# A Nanobody Against a Nocardioides Response Regulator, Position by Position

## The starting design and how it sits

The target is a response regulator transcription factor from Nocardioides, shown here as what may be a single domain. Response regulators are the output half of bacterial two-component signalling.

Target sequence: MTCTRVTSIQSRRPPHPGNLTDREHQVVALIARGCSNHEIAGQLYLSINSVKTYIRSAYRKIGVTRRTQAVIWAIAHDVNENGADQATG

The binder is a nanobody, numbered sequentially along the chain shown.

Starting nanobody sequence: QVQLQESGGGLVQAGGSLRLSCAASGTSDSINAAGWYRQAPGKERELVAGINSRGRAIYADSVKSRFTISRDNAKNTVYLQMNSLKPEDTAVYYCAAVFDKYSKREYWGQGTQVTVSS

Predicted starting complex, target first:
């Protein structure tokens, strides 16, 4: 069955809420988990300046100015690293 | 006018439990997403737990397994059950919520003091 190969990895990529890119979404998910910018940089193998740039871009797209607003937004939209924990009910 | 009112704080001995409540009033809309935050003196406000309209919860690592966030949609209320309390949990606890997942307006309660004595 050809589906056993890479196509099952073929992303189930519904559009990210807020038109976030994959990178922006990853950054917001880590913010919602309480990661510092330094921890985000380490986990994503980015410079701290790149993390700050992604944060600025993400905040602009979702319309927030503070980290606490971004966290609440992420909770509301089910933003997490991979959506692996999509509990219903 | 939308208001969030926290209750349930107080003084408790280490190892004890408290249950915080955050009740929404002044709106016919249900809480969409809510979070409990805490702020100790001289520290930044930090997320403790959050819950969304589907009931999915997240927790800060420092409180995982000891705290449980839940919601009662009929009462438009969010709860934080805090077990096995430690002196380092001492803080003002704030509830924050949005009433529409596309809204940028978050509402905050006034905070409730939790003090854990050794």
């Amino acid at each position: 069955m050809t589906c056993t190969r890479v196509t099952s990895i073929q992303s189930r990529r519904p559009p990210h809420p807020g038109n976030l890119t994959d990178r922006e979404h990853q950054v917001v998910a880590l913010i919602a988990r309480g990661c510092s910018n330094h921890e985000i940089a380490g986990q994503l193998y980015l410079s701290i300046n790149s993390v700050k740039t992604y944060i600025r871009s993400a905040y602009r797209k979702i319309g927030v100015t503070r980290r606490t607003q971004a966290v609440i937004w992420a909770i509301a939209h089910d933003v997490n690293e991979n959506g692996a924990d999509q509990a219903t009910g | 006018q939308v208001q969030l009112q926290e209750s349930g704080g107080g003084l408790v001995q280490a190892g004890g439990s408290l249950r915080l409540s955050c009740a929404a009033s002044g709106t016919s809309d249900s809480i969409n997403a809510a979070g409990w935050y805490r702020q100790a003196p001289g520290k930044e406000r930090e997320l403790v737990a959050g819950i969304n309209s589907r009931g999915r919860a997240i927790y800060a690592d420092s409180v995982k397994s000891r705290f449980t966030i839940s919601r009662d949609n009929a009462k438009n209320t969010v709860y934080l059950q805090m077990n096995s309390l430690k002196p380092e949990d001492t803080a003002v606890y704030y509830c924050a919520a949005v009433f529409d997942k596309y809204s940028k307006r978050e509402y905050w309660g006034q905070g409730t003091q939790v003090t854990v004595s050794s």

Every structure and every verdict on binding below was computed; none was measured in a laboratory.

The modelled nanobody sat on a helix of the target running from Thr68 to His77, and on the loop just after it. Greasy contacts filled the middle: the binder's Ala33 lay against the target's Ala76, Leu47 against Val71 and Ile75, Ile58 against Ile75, and Val98 against Ile72. At one edge, binder residues Arg54 and Arg56 formed salt bridges with target Asp78, while Asn52 hydrogen-bonded to Asp78 and to the backbone of Ile75. At the other edge, binder Glu106 paired with target Arg66 and Gln69, and Lys104 rested on Gly63. Framework residues Tyr37 and Trp108 met Thr68, and the backbone of Lys101 hydrogen-bonded to His77.

Each candidate below was compared with the baseline, the best design up to that point.

## CDR1 and CDR2 along the helix

The first candidate was A33Y/G50M. Ala33 (CDR1) touched Ala76 of the target, and Gly50 (CDR2) just grazed Ile75. The pair was predicted to bind much more weakly, and the baseline stayed. The model could not place either new side chain reliably. Both are far larger than what they replaced, so crowding is a likely cause, though the pair cannot be separated.

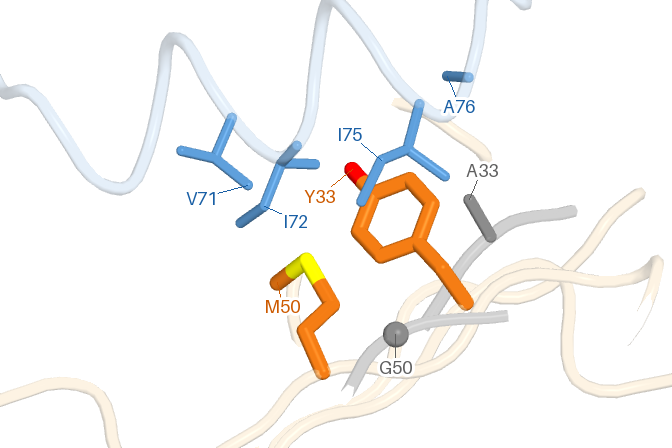
A33Y/G50M near target Val71, Ile72, Ile75 and Ala76, with old side chains gray, new ones orange and target residues blue. The close-ups each come from a single predicted structure, whose polar contacts are dashed; the discussion ignores those that don't recur across predictions.

Next came N52Y, in CDR2, replacing the Asn that hydrogen-bonded to Asp78 and the Ile75 backbone. It was predicted to bind much more weakly and was dropped. No dependable pose emerged. A bulky aromatic ring probably could not stand in for a compact amide.

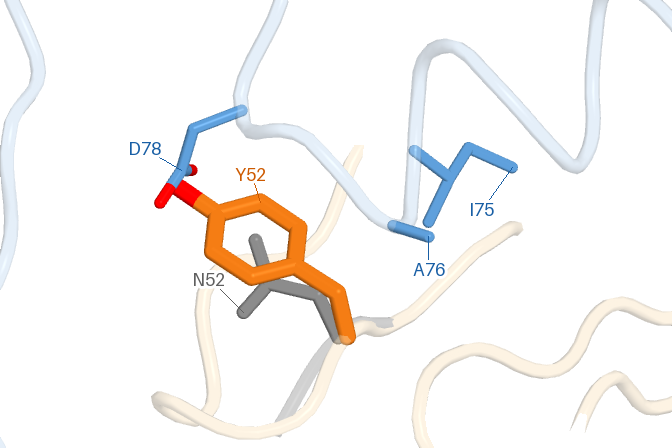
N52Y laid onto the earlier design's pose, with target Ile75, Ala76 and Asp78.

## CDR3 and the loops beside it

V98Y changed a CDR3 valine that lay against Ile72 of the target. This candidate, too, was predicted to bind much more weakly, leaving the baseline unchanged. Its placement was uncertain. Tyrosine is larger and more polar than valine, which may suit this greasy spot poorly.

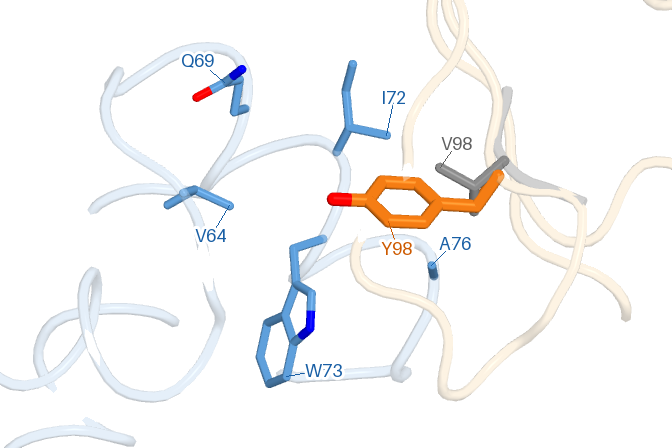
V98Y with target Val64, Gln69, Ile72, Trp73 and Ala76.

R54Q/K104Y altered the Arg54 salt bridge to Asp78 and the Lys104 contact with Gly63. The candidate was predicted to bind more weakly, and neither substitution was kept. Tyr104 reached target Val64 and Trp73, but Gln54 held nothing steadily; Leu47 lost Ile75, and Asn52 lost its bond to the Ile75 backbone. Losing a positive charge opposite Asp78 plausibly hurt, but the two changes were never tested apart.

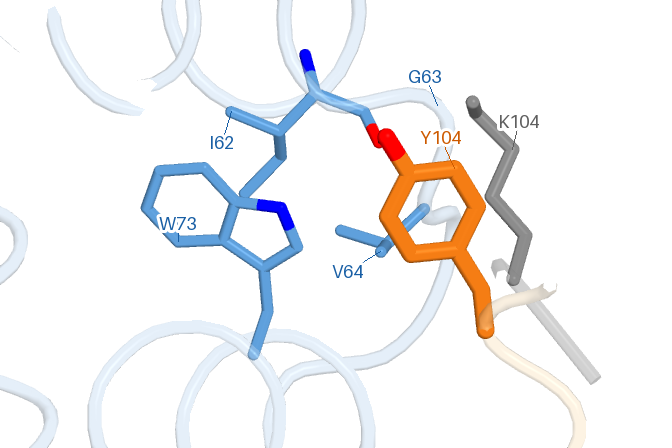
K104Y with target Ile62, Gly63, Val64 and Trp73.

S30R/E106Y joined a CDR1 serine with no steady target contact to the CDR3 glutamate that paired with Arg66 and Gln69. The candidate was predicted to bind more tightly, and both substitutions became part of the baseline. Arg30 still touched nothing steadily, whereas Tyr106 lay against target Val64, Gln69 and Ile72. Tyr37 gained Val71 and Ala96 gained Ile72, while Leu47 lost Ile75. An aromatic ring suits this partly greasy surface, but the share owed to each substitution is unknown.

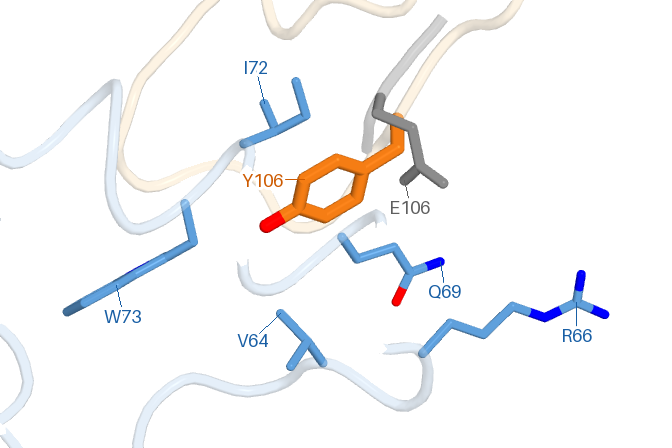
E106Y with target Val64, Arg66, Gln69, Ile72 and Trp73.

Y106F then removed only the hydroxyl from the new tyrosine, which touched Val64, Gln69 and Ile72. The candidate was predicted to bind much more weakly, so Tyr106 stayed. The pose shifted, and Phe106 kept Gln69 and Ile72 but not Val64. The hydroxyl evidently mattered to the model, yet the contacts do not show why.

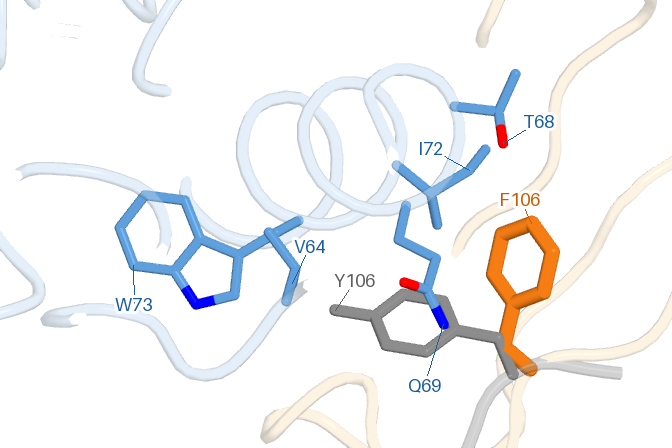
Y106F with target Val64, Thr68, Gln69, Ile72 and Trp73.

G35E changed a CDR1 glycine that made only slight contact with target Ile72. It was predicted to bind much more weakly and was not carried forward. No reliable pose resulted. A large, charged side chain beside an isoleucine is a probable misfit.

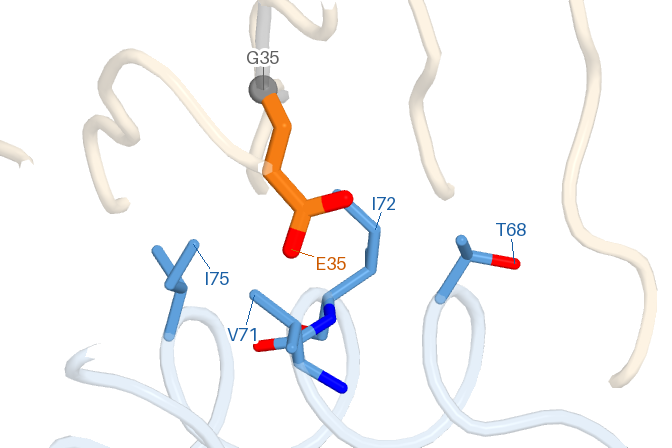
G35E laid onto the earlier design's pose, with target Thr68, Val71, Ile72 and Ile75.

Y106H returned to the CDR3 tyrosine and its contacts with Val64, Gln69 and Ile72. This candidate was predicted to bind more weakly, and the baseline held. His106 gained a hydrogen bond to the Gln69 backbone and kept touching Gln69 and Ile72, but lost Val64; Tyr37 also lost Val71. The smaller, more polar ring probably covered the greasy surface less well.

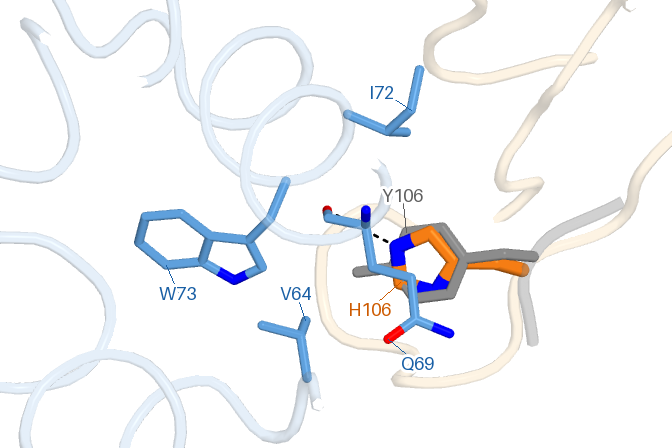
Y106H with target Val64, Gln69, Ile72 and Trp73.

## CDR2 and CDR1, from Ala32 to Asp78

I58L changed a CDR2 isoleucine lying against target Ala32 and Ile75. Predicted binding was essentially unchanged, and the baseline kept its isoleucine. Leu58 made the same contacts, as might be expected from a side chain of equal size and similar greasiness.

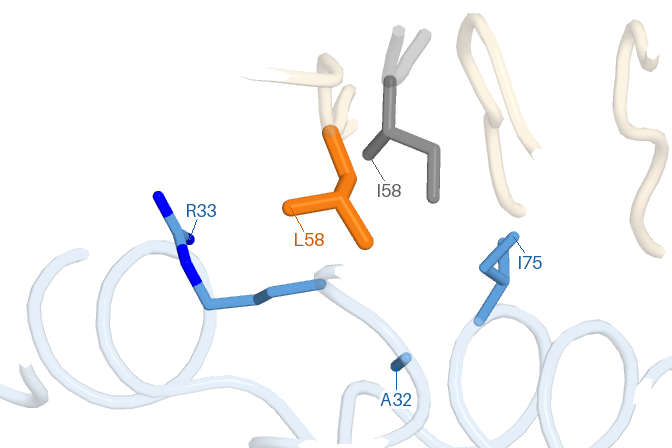
I58L with target Ala32, Arg33 and Ile75.

N52W revisited the CDR2 asparagine, still bonded to Asp78 and the Ile75 backbone. The candidate was predicted to bind much more weakly and was set aside. Trp52 had no trustworthy placement. As with tyrosine here, a large aromatic group was likely a poor substitute for the small polar one.

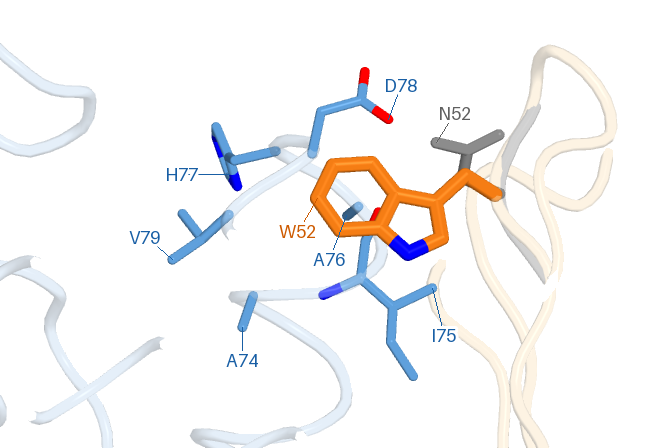
N52W laid onto the earlier design's pose, with target Ala74, Ile75, Ala76, His77, Asp78 and Val79.

N32R/A33L worked in CDR1, where Asn32 brushed Ala76 and Ala33 lay against Ile75 and Ala76. Together the substitutions were predicted to bind much more weakly, and neither was retained. The pose could not be trusted. Extra bulk at both positions is a reasonable suspect, without showing which did more harm.

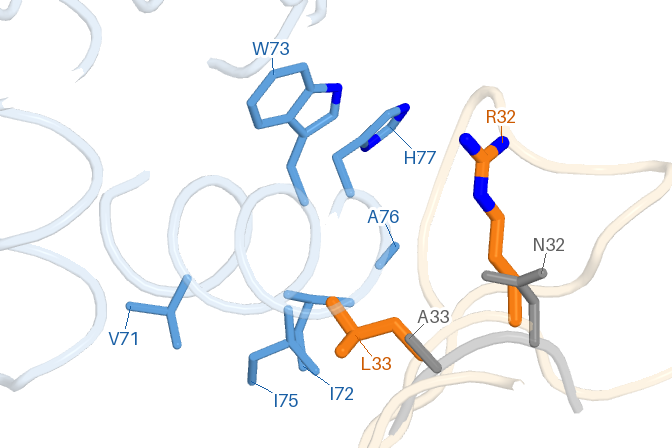
N32R/A33L laid onto the earlier design's pose, with target Val71, Ile72, Trp73, Ile75, Ala76 and His77.

R56H replaced a CDR2 arginine that formed a salt bridge with Asp78. The candidate was predicted to bind more tightly, and His56 entered the baseline. It traded the salt bridge for a hydrogen bond and close contact with the same aspartate, and Leu47 regained Ile75. With Arg54 still paired to Asp78, a second arginine may have been dispensable, though the contacts do not fully explain the gain.

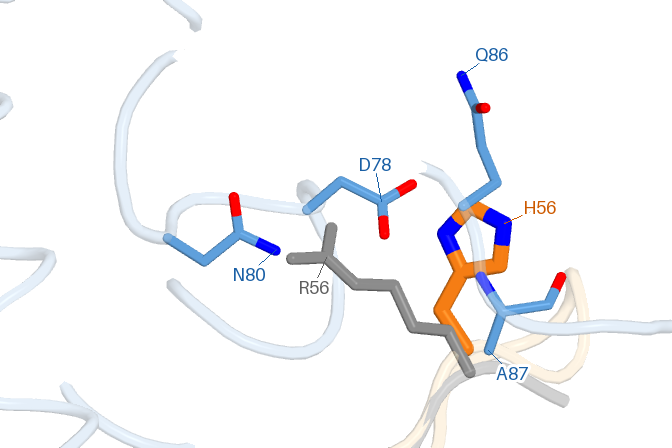
R56H with target Asp78, Asn80, Gln86 and Ala87.

## The base of CDR3 and its surroundings

A96H changed an alanine at the start of CDR3 that touched target Ile72. It was predicted to bind more tightly, and His96 was carried forward. The new side chain hydrogen-bonded to Thr68 and lay against both Thr68 and Ile72, although Tyr37 lost Ile72. Histidine probably helped by adding polar reach that alanine lacks.

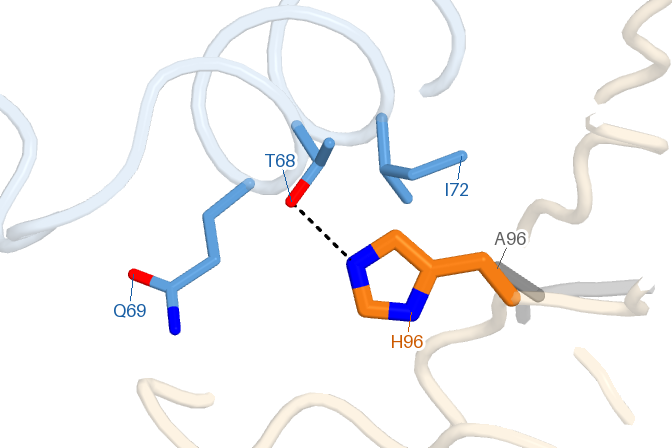
A96H with target Thr68, Gln69 and Ile72.

A33F/G35V enlarged two CDR1 residues, Ala33 against Ala76 and Gly35 at the edge of Ile72. The candidate was predicted to bind much more weakly, so both originals stayed. Neither new side chain could be placed with confidence. Added bulk is again the likely trouble, shared between them in unknown proportion.

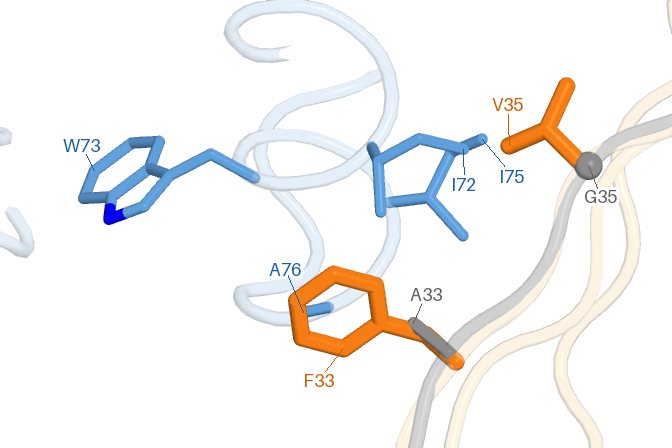
A33F/G35V laid onto the earlier design's pose, with target Ile72, Trp73, Ile75 and Ala76.

R105K altered a CDR3 residue without steady target contact. Predicted binding barely moved, and Arg105 stayed. Lys105 also touched nothing steadily, so little change is unsurprising when the positive charge is kept too.

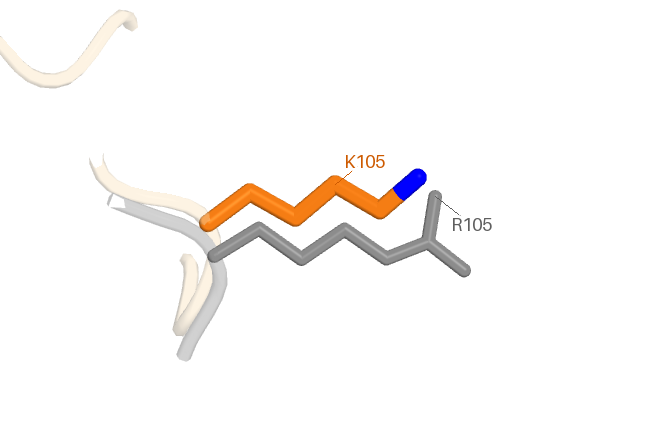
R105K, with no target residue close enough to be drawn.

Y106W put a larger aromatic residue where Tyr106 met Val64, Gln69 and Ile72. It was predicted to bind much more weakly and was rejected. Trp106 kept only Gln69. Ala33 gained Ile72, Ser103 gained Trp73 and Lys104 bonded to the Ile62 backbone, but His96 lost its bond to Thr68 and Lys101 its packing on His77. The bigger ring probably did not fit the space tyrosine used.

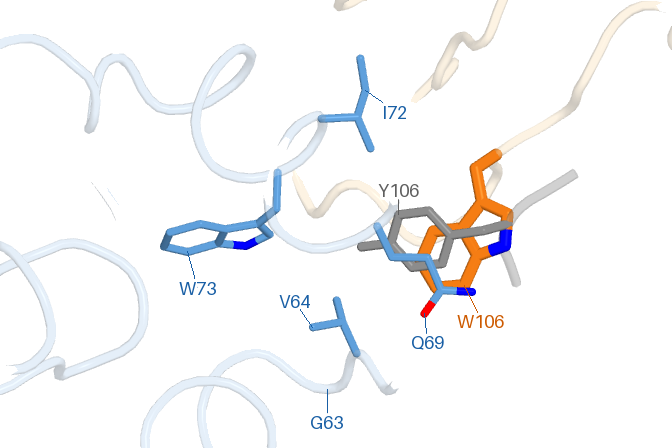
Y106W with target Gly63, Val64, Gln69, Ile72 and Trp73.

G55M changed a CDR2 glycine that had no steady contact with the target. The candidate was predicted to bind about as well as the baseline, which remained in place. Met55 found no steady partner either, though His56 gained packing on Asp78. A side chain without a partner has little to contribute.

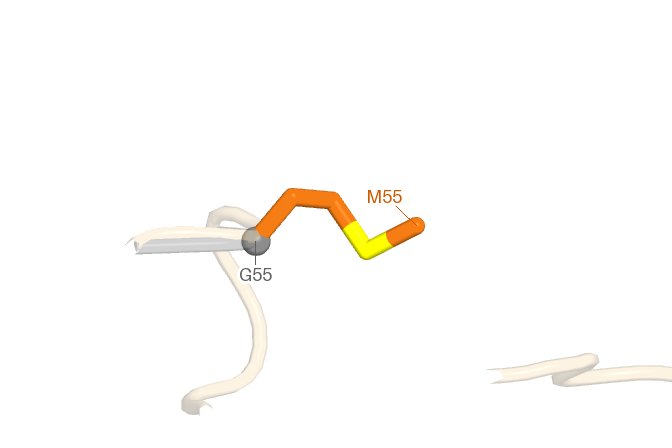
G55M, the old binder laid onto the new pose, with no target residue close enough to be drawn.

Y106M tried a flexible, non-aromatic side chain against Val64, Gln69 and Ile72. It was predicted to bind much more weakly, and Tyr106 remained. Met106 kept Gln69 and Ile72 but lost Val64; His96 lost its bond to Thr68 and Lys101 its packing on His77, while Asn52 gained Ala76. Greasiness without an aromatic ring or hydroxyl was apparently not enough.

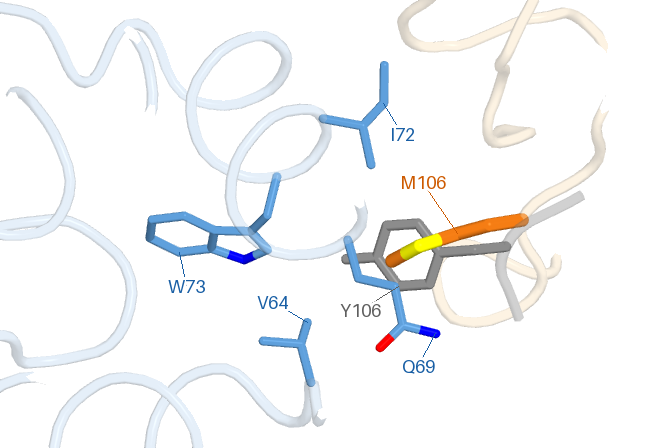
Y106M with target Val64, Gln69, Ile72 and Trp73.

G35S/I51M changed Gly35, at the edge of Ile72, and Ile51 (CDR2), which barely met Ile75. The candidate was predicted to bind much more weakly, and the baseline stood. No dependable pose was found. Even modest size or polarity changes may be poorly tolerated here, but the pair leaves the blame undivided.

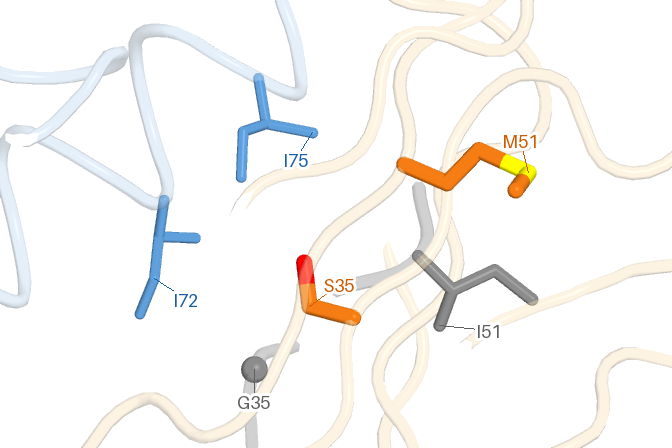
G35S/I51M with target Ile72 and Ile75.

The overall best was therefore the starting design carrying S30R, E106Y, R56H and A96H, predicted to bind much more tightly than the start, with a confidently modelled interface.

Final nanobody sequence: QVQLQESGGGLVQAGGSLRLSCAASGTSDRINAAGWYRQAPGKERELVAGINSRGHAIYADSVKSRFTISRDNAKNTVYLQMNSLKPEDTAVYYCHAVFDKYSKRYYWGQGTQVTVSS

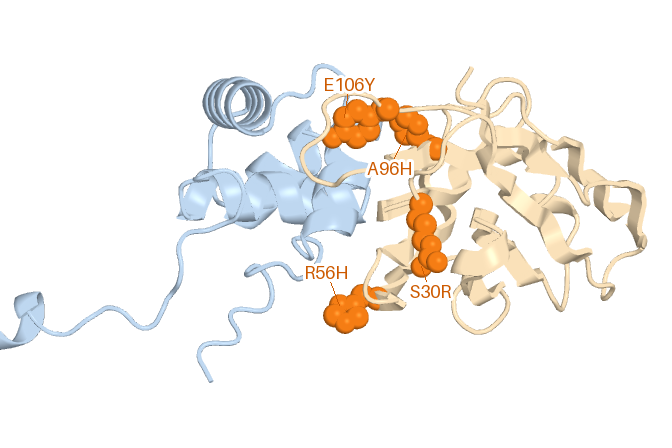
The whole final complex, target pale blue and binder pale orange, with side chains that differ from the start as orange spheres.

## What this target wants from a binder

The predictions favor a close, mostly greasy fit against the target's Val71, Ile72, Ile75 and Ala76, with polar anchors at either side. Valine at 98 suited Ile72 better than tyrosine, and isoleucine or leucine served equally at 58. Glycine at 35 looks important, since glutamate alone was costly there. Alanine at 33 also seems best left small, although its larger replacements always came with a second substitution.

Near Asp78, they favor a compact asparagine at 52, not a large aromatic residue, and histidine over arginine at 56. Keeping Arg54 is sensible for its opposite charge, but its loss was tested only alongside K104Y.

At 106, tyrosine outdid phenylalanine, histidine, tryptophan and methionine, and all four lost contact with Val64. Its advantage over the original glutamate is less certain, because S30R arrived with it. At 96, histidine adds a useful bond to Thr68. Positions 55 and 105, away from the target, offered little to gain from the changes tried.